# Interface mutations in a nanobody against CutA

The site on CutA, a divalent-cation tolerance protein from Alphaproteobacteria, presents aromatic rings and prolines interspersed with acidic side chains and exposed backbone. A binder must cover the nonpolar surface while compensating polar groups for the water they lose.

Target sequence: MSMTAILTNCPDEAAADAIAEGLILARLAACANRYAPIRSLYHWQGTVAQESEVPLLLKTRPELADRAEAEIRRLHPYDCPPILRIAMEANADFLDWIRAETSG

Starting nanobody (VHH) sequence: EVQLLESGGGEVQPGGSLRLSCAASGFTVSTNTMHWYRQAPGKQREWVSTIKPDGIIIYASSVKGRFTISRDNAKNTLYLQMSSLRAEDTAVYYCAKDPEGFSFSLRQPYWGQGTLVTVKP

Structure prediction before any mutation:
Amino acid sequence: MSMTAILTNCPDEAAADAIAEGLILARLAACANRYAPIRSLYHWQGTVAQESEVPLLLKTRPELADRAEAEIRRLHPYDCPPILRIAMEANADFLDWIRAETSG
Amino acid sequence: EVQLLESGGGEVQPGGSLRLSCAASGFTVSTNTMHWYRQAPGKQREWVSTIKPDGIIIYASSVKGRFTISRDNAKNTLYLQMSSLRAEDTAVYYCAKDPEGFSFSLRQPYWGQGTLVTVKP
Repeated sequence: MSMTAILTNCPDEAAADAIAEGLILARLAACANRYAPIRSLYHWQGTVAQESEVPLLLKTRPELADRAEAEIRRLHPYDCPPILRIAMEANADFLDWIRAETSG
Repeated sequence: EVQLLESGGGEVQPGGSLRLSCAASGFTVSTNTMHWYRQAPGKQREWVSTIKPDGIIIYASSVKGRFTISRDNAKNTLYLQMSSLRAEDTAVYYCAKDPEGFSFSLRQPYWGQGTLVTVKP
């Protein structure tokens, strides 16, 4: 009675939308939430780099997490995209919907 | 050392076709992840398509089915064949190469100078 959310950062809206469409149409995720652009800070080659990125959250069954990750990596423009898994609990009717929409 | 030179832009009517070329030097196109981006007037640069060394090709939803990315290894050249062009495709198109080594961002790709594509309203 759980779900897995998968969070990945994309270079822009177009990349996020392409990944979201691919995962939804393959029924590897039940829904995708594209958030507003964020400011990312990180160490890069001895300095603190700053980027604008678009977070994408995909919601799926735990059993599909490996397949969803592989497909996200295939569709992602980054060579080493962040693909984070978050185990979540949710209301039962939402969990039922996720299972129904990823079973087809 | 790394150079990317785009060409093939121009004016076209809606529904028309153009082929963009990106001549590369200083590296081998076929062993690098390569991208096309575009920037419309007053907008942020937007990802269009990617071809990976293993041959995986991906497209933005707005161009899928109308644009085709390809490469010619003998000429060390990347292409973007554009068809069914629409007014919203008007932009400067850029060829881009990922940096060598580990990459988790497109912040510092090598960029070409760009080629202007204008689709009349």

Numbering is sequential along each chain and follows no antibody scheme. All structures and effects on binding are computed predictions, not measurements.

In the starting design, binder W47 and H35 rest against target P77, while CDR2 meets target R73 to P77. Binder T33 hydrogen-bonds to target D79, and CDR3 lies by target W44 and Y78 to C80. Each trial modifies the running best, initially this design.

## Trial 1: Q108->H

Carrying Q108->H, the binder is predicted to attach more firmly, and the mutation is kept. Glutamine at this CDR3 position hydrogen-bonds to target W44, whereas histidine finds no consistent partner. The contacts do not explain the gain.

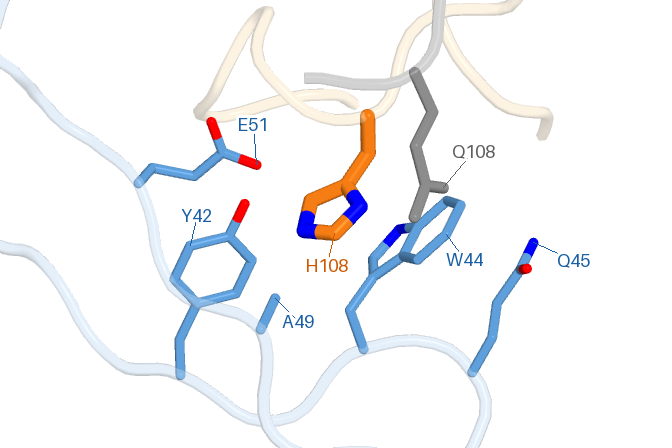
Q108->H, with the old side chain in gray, the new one in orange, and target Y42, W44, Q45, A49 and E51 in blue. Only one of the repeated predictions is pictured each time, with dashes for its possible hydrogen bonds; the text goes by what most predictions agree on, which may be fewer bonds.

## Trial 2: F102->L/L106->I

The predicted effect of F102->L/L106->I on affinity is beneficial, and both CDR3 mutations are carried forward. Binder position 102 exchanges packing against target C80 for a glancing contact with W44. Position 106 moves from target Y78 to the strand residues S40, Y42 and E53, while binder R107 shifts from target E51 to Y78. The β-branched isoleucine may seat the loop better against the strands, although the two mutations cannot be credited separately.

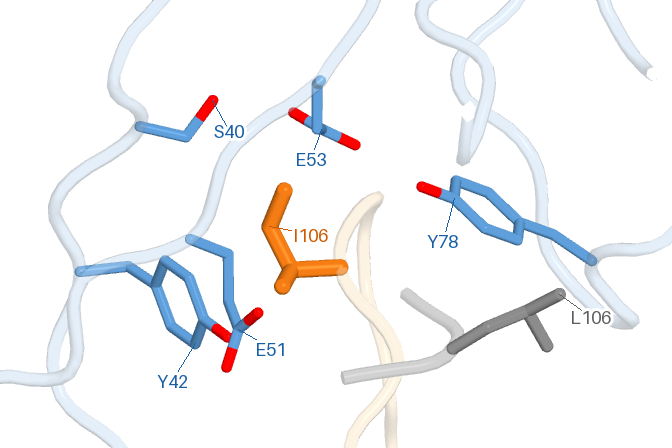
L106->I near target S40, Y42, E53 and Y78, with the old binder laid onto the new pose.

## Trial 3: T50->M/H108->E

Against the running best, T50->M/H108->E likely loses on predicted binding, by a wide margin. In the running best, binder H108 now hydrogen-bonds to target Y42 and lies against Y42, W44 and E51, while T50 in CDR2 grazes target P77. The variant cannot be placed reliably. Glutamate may be repelled by target E51, or methionine may crowd P77.

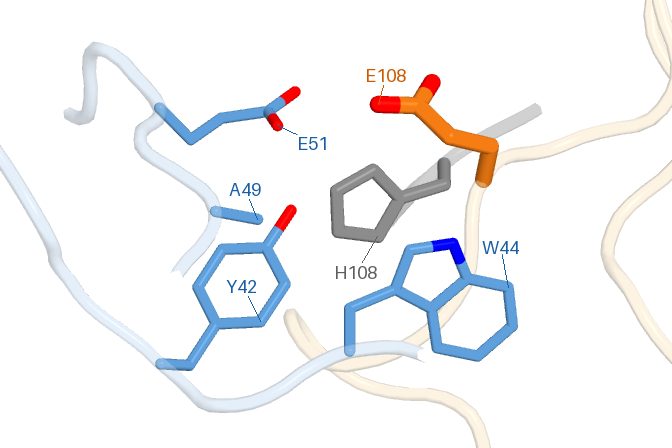
H108->E beside target Y42, W44, A49 and E51.

## Trial 4: D98->R

For D98->R, the model expects binding to fall sharply. Binder D98 in CDR3 sits close to the like charge of target D79, so a positive residue might seem suitable, yet arginine yields no dependable bound structure. Its long side chain probably needs more room than the position offers.

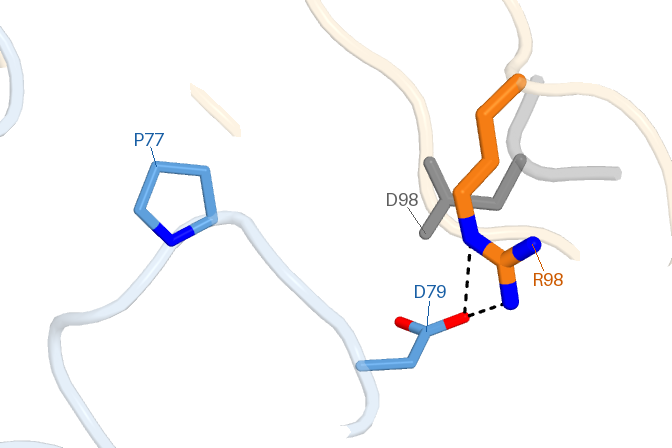
D98->R beside target P77 and D79.

## Trial 5: T33->N/I58->Q

Following T33->N/I58->Q, the modelled complex is much less stable. Binder T33 in CDR1 supplies a hydrogen bond to target D79, and I58 in CDR2 covers target L75, H76 and P77. The variant's placement is too uncertain to assign contacts. Either altered hydrogen-bond geometry or a polar amide on a largely nonpolar patch could account for the loss.

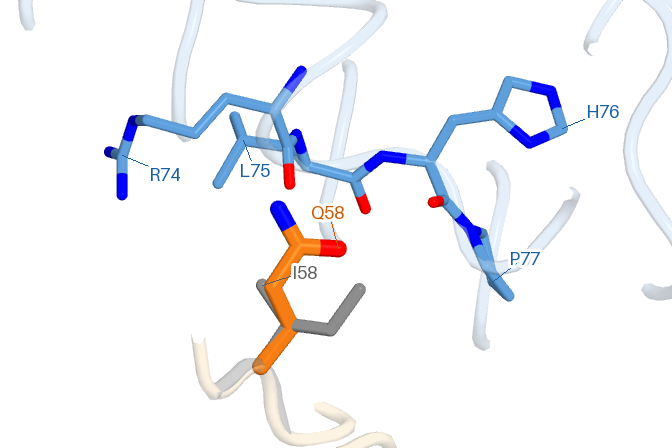
I58->Q near target R74 to P77, with the variant laid onto the earlier design's pose.

## Trial 6: K52->M/F104->I

Compared with the running best, K52->M/F104->I produces far looser predicted binding. Binder K52 in CDR2 hydrogen-bonds to the backbone of target R73, R74 and H76, whereas F104 in CDR3 only brushes target C80 and P81. No reliable arrangement emerges for the variant. Methionine cannot donate hydrogen bonds to carbonyls at a helix end, making it the more plausible cause, though this pair does not isolate it.

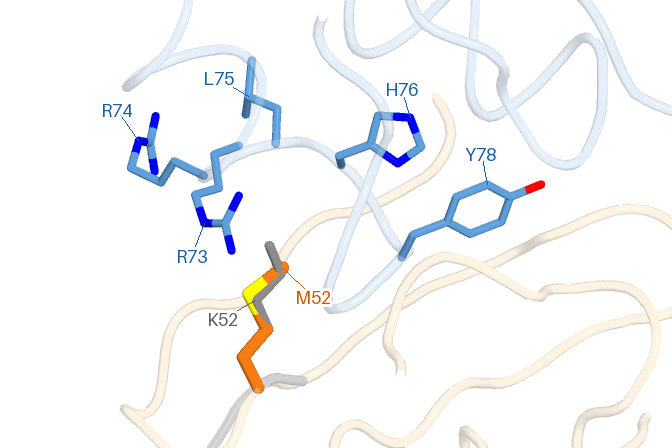
K52->M near target R73, R74 and H76, with the variant laid onto the earlier design's pose.

## Trial 7: I106->L/H108->F

Carrying I106->L/H108->F, the binder is expected to attach much less firmly. Its residue 106 leaves target S40, Y42 and E53 for P11, P77 and Y78. Phenylalanine lacks histidine's hydrogen bond to target Y42 and keeps no persistent contact. New hydrogen bonds link binder S103 to the target backbone at D79 and C80, and binder S105 to target Y42, but apparently do not compensate for the rearrangement.

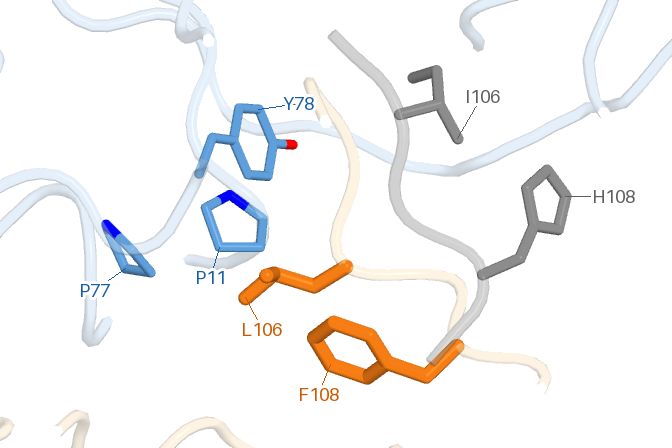
I106->L/H108->F near target P11, P77 and Y78, with the old binder laid onto the new pose.

## Trial 8: D98->N

For D98->N, the model expects binding to rise, and this variant becomes the running best. Asparagine removes the negative charge beside target D79 and hydrogen-bonds to both D79 and the backbone of P77. The gain comes even though binder I58 loses contact with target H76 and P77. Together with the arginine result, this suggests that the position suits a compact, neutral hydrogen-bond donor.

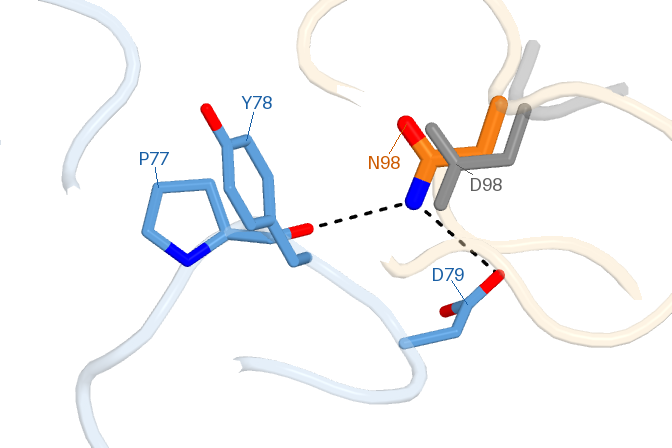
D98->N beside target P77, Y78 and D79.

## Trial 9: T50->I/I106->F

Against the running best, T50->I/I106->F likely loses heavily on computed binding. Isoleucine at binder position 50 turns a marginal contact with target P77 into packing, but binder W47 loses that same proline. Binder I106, which lies against target Y78 in the running best, keeps that partner as phenylalanine. Binder F104 and R107 lose target C80 and Y42, respectively, so the added bulk may displace neighbouring contacts.

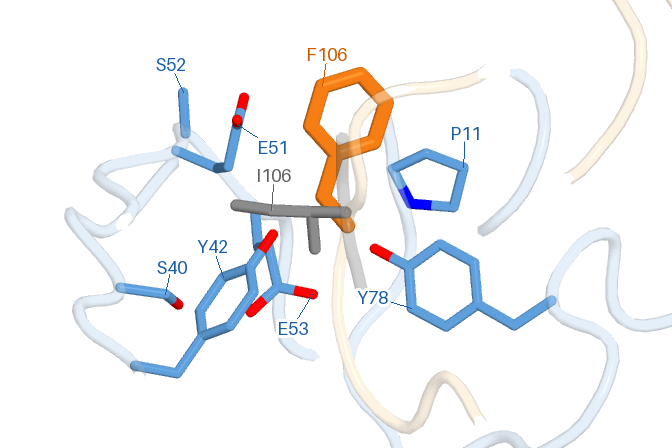
I106->F among target S40, Y42, E53 and Y78.

## Trial 10: F104->I

Following F104->I, the complex is predicted to be about equally stable, and the running best stays. Phenylalanine rests on target C80, while isoleucine has no lasting contact, so this packing appears dispensable. Although the background differs, the result also points toward K52->M as the main liability in trial 6.

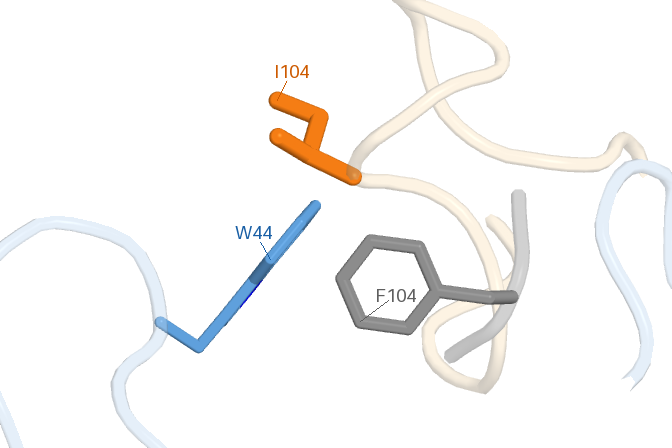
F104->I with target W44, the old binder being laid onto the new pose.

## Trial 11: F104->S/S105->V

Compared with the running best, F104->S/S105->V produces roughly equivalent predicted binding and is not adopted. Serine at binder position 104 retains contact with target C80 and adds a hydrogen bond to its backbone. Valine at 105 lies against target Y42, as the original serine does. This stretch of CDR3 seems tolerant of changes in size and polarity.

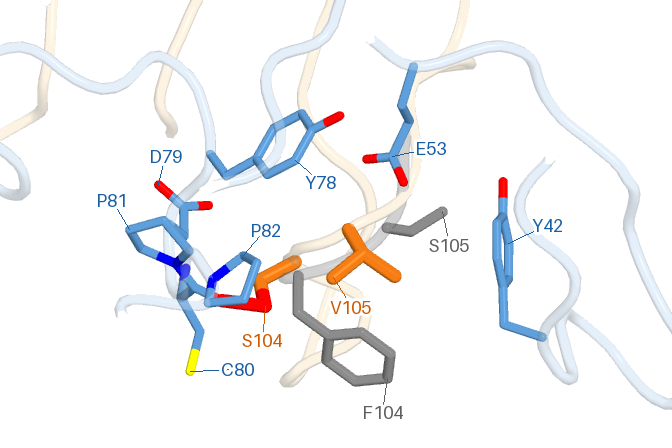
F104->S/S105->V near target Y42, D79, C80 and P81.

## Trial 12: T33->K/I106->H

Carrying T33->K/I106->H, the binder is predicted to attach far less firmly. Lysine replaces threonine's hydrogen bond to target D79 with a salt bridge and also bonds to the Y78 backbone. Histidine, like isoleucine, contacts target Y78. However, binder K52 loses its bond to the backbone of target H76, and binder F104 leaves target C80. The new charge pair apparently cannot offset the disturbance from one or both mutations.

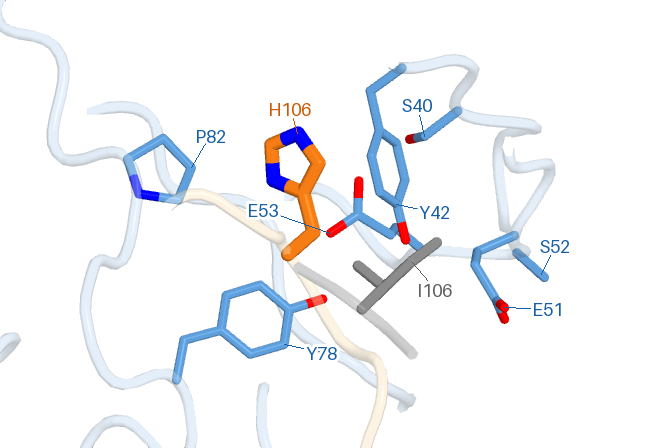
I106->H among target S40, Y42, E53 and Y78.

## Trial 13: I58->V/R107->E

The expected effect of I58->V/R107->E on affinity is beneficial, and both mutations are kept. Valine preserves the contact with target L75. In CDR3, position 107 gives up packing against target Y42, A49 and E51, along with a salt bridge to E51. Glutamate instead lies against target Y78 and D79 and hydrogen-bonds to the backbone of D79 and C80. Backbone amides are good partners for a carboxylate and may outweigh the nearby charge of D79, although neither mutation is tested alone.

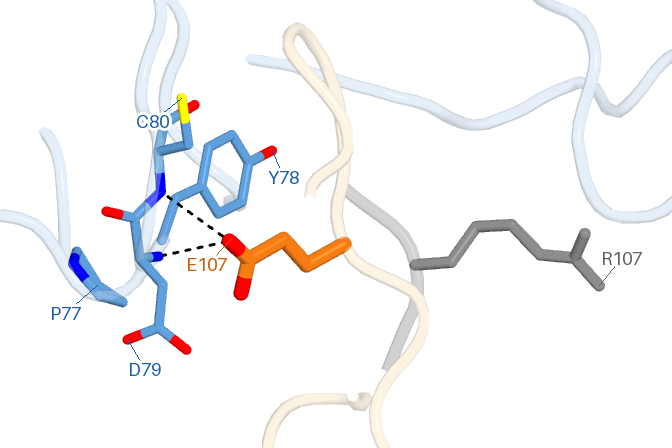
R107->E near target P77 to C80, with the old binder laid onto the new pose.

## Trial 14: N98->S/I106->L

Against the running best, N98->S/I106->L likely loses a great deal of predicted binding. Serine only skims target P77 and D79, probably being too short to reproduce asparagine's hydrogen bonds. Binder I106 now contacts target S40, Y42, E51 and E53, of which leucine retains Y42 and E53. Both changes may contribute.

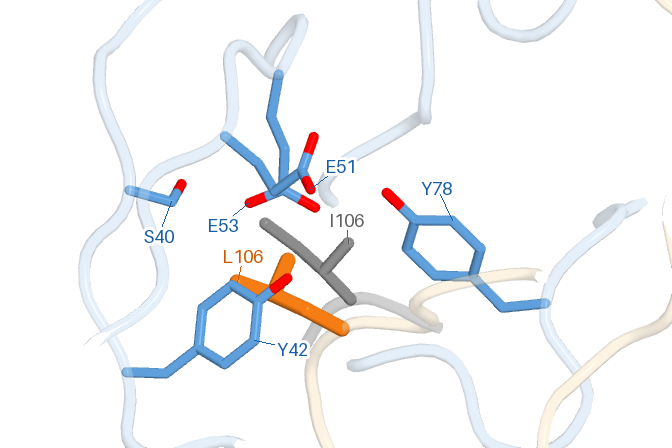
I106->L among target S40, Y42, E51, E53 and Y78.

## Trial 15: I56->W/H108->Y

For I56->W/H108->Y, the model expects binding to fall steeply. Tryptophan in CDR2 keeps isoleucine's contact with target R74 and adds a hydrogen bond to its backbone. Tyrosine abandons histidine's site at target Y42, W44 and E51 for faint contacts with P11, P77 and Y78, and binder I106 takes over target Y78 from binder E107. As with phenylalanine, a larger ring at 108 may fit poorly, though a cost from tryptophan cannot be excluded.

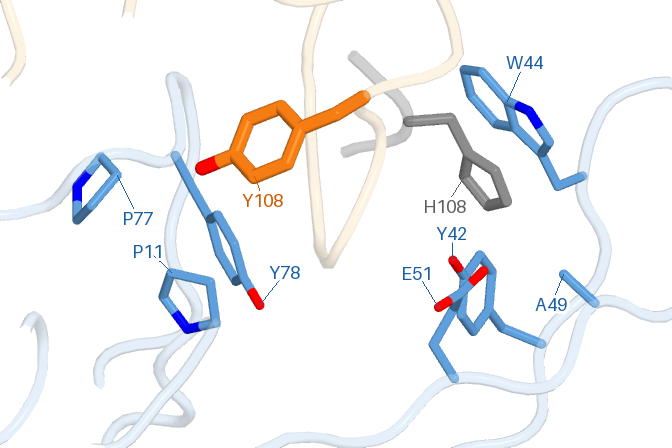
H108->Y with target Y42, W44, E51, P77 and Y78.

## Trial 16: L102->I

Following L102->I, the modelled complex is about as stable as before, and leucine is retained. Both isomers make only slight contact with target C80, consistent with a peripheral role for this CDR3 side chain.

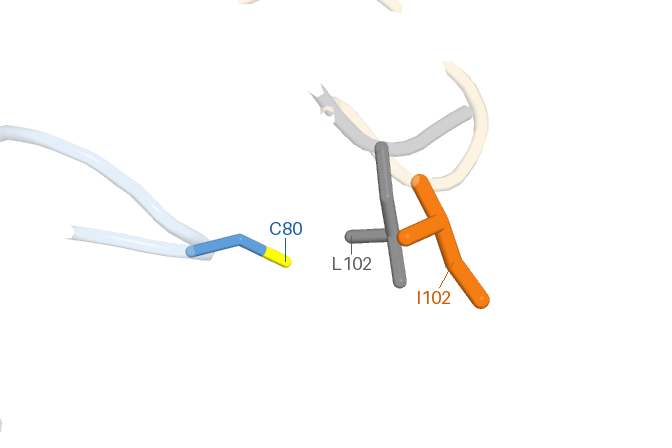
L102->I beside target C80.

## The final design and what the site favors

The overall best is the design from trial 13, carrying I58->V/D98->N/F102->L/L106->I/R107->E/Q108->H. It is predicted to bind far better than the start, and its interface is modelled with confidence.

Final sequence: EVQLLESGGGEVQPGGSLRLSCAASGFTVSTNTMHWYRQAPGKQREWVSTIKPDGIIVYASSVKGRFTISRDNAKNTLYLQMSSLRAEDTAVYYCAKNPEGLSFSIEHPYWGQGTLVTVKP

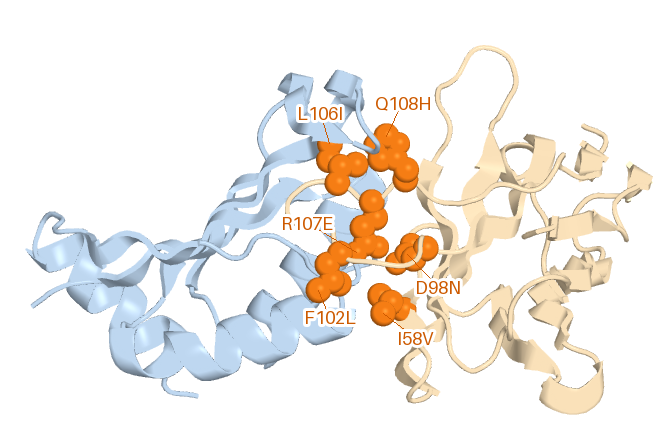
The whole final complex, with the target in pale blue, the binder in pale orange and side chains that differ from the start as orange spheres.

Along target R73 to C80, the predictions favor well-fitted hydrogen-bonding groups. Binder K52 donates to the backbone at the helix end, the compact, neutral T33 and N98 engage target D79, and E107 bonds to the loop backbone. Binder H35, W47, I56 and V58 supply the surrounding aromatic and aliphatic packing, although H35 and W47 are not varied.

On the target strands around Y42 and W44, the predictions favor isoleucine at binder position 106 and histidine at 108, a small ring that both packs and hydrogen-bonds. These preferences rest largely on paired mutations. Binder positions 102, 104 and 105 appear more permissive.

The predictions disfavor arginine at binder position 98, and an acid there fares worse than its amide. With less certain attribution, they also argue against removing the amine at 52, enlarging 33 or 50, shortening 98, replacing I106, and placing an acid or a larger ring at 108. At this site, side-chain fit and hydrogen bonds to the target backbone appear to be better guides than charge pairing alone.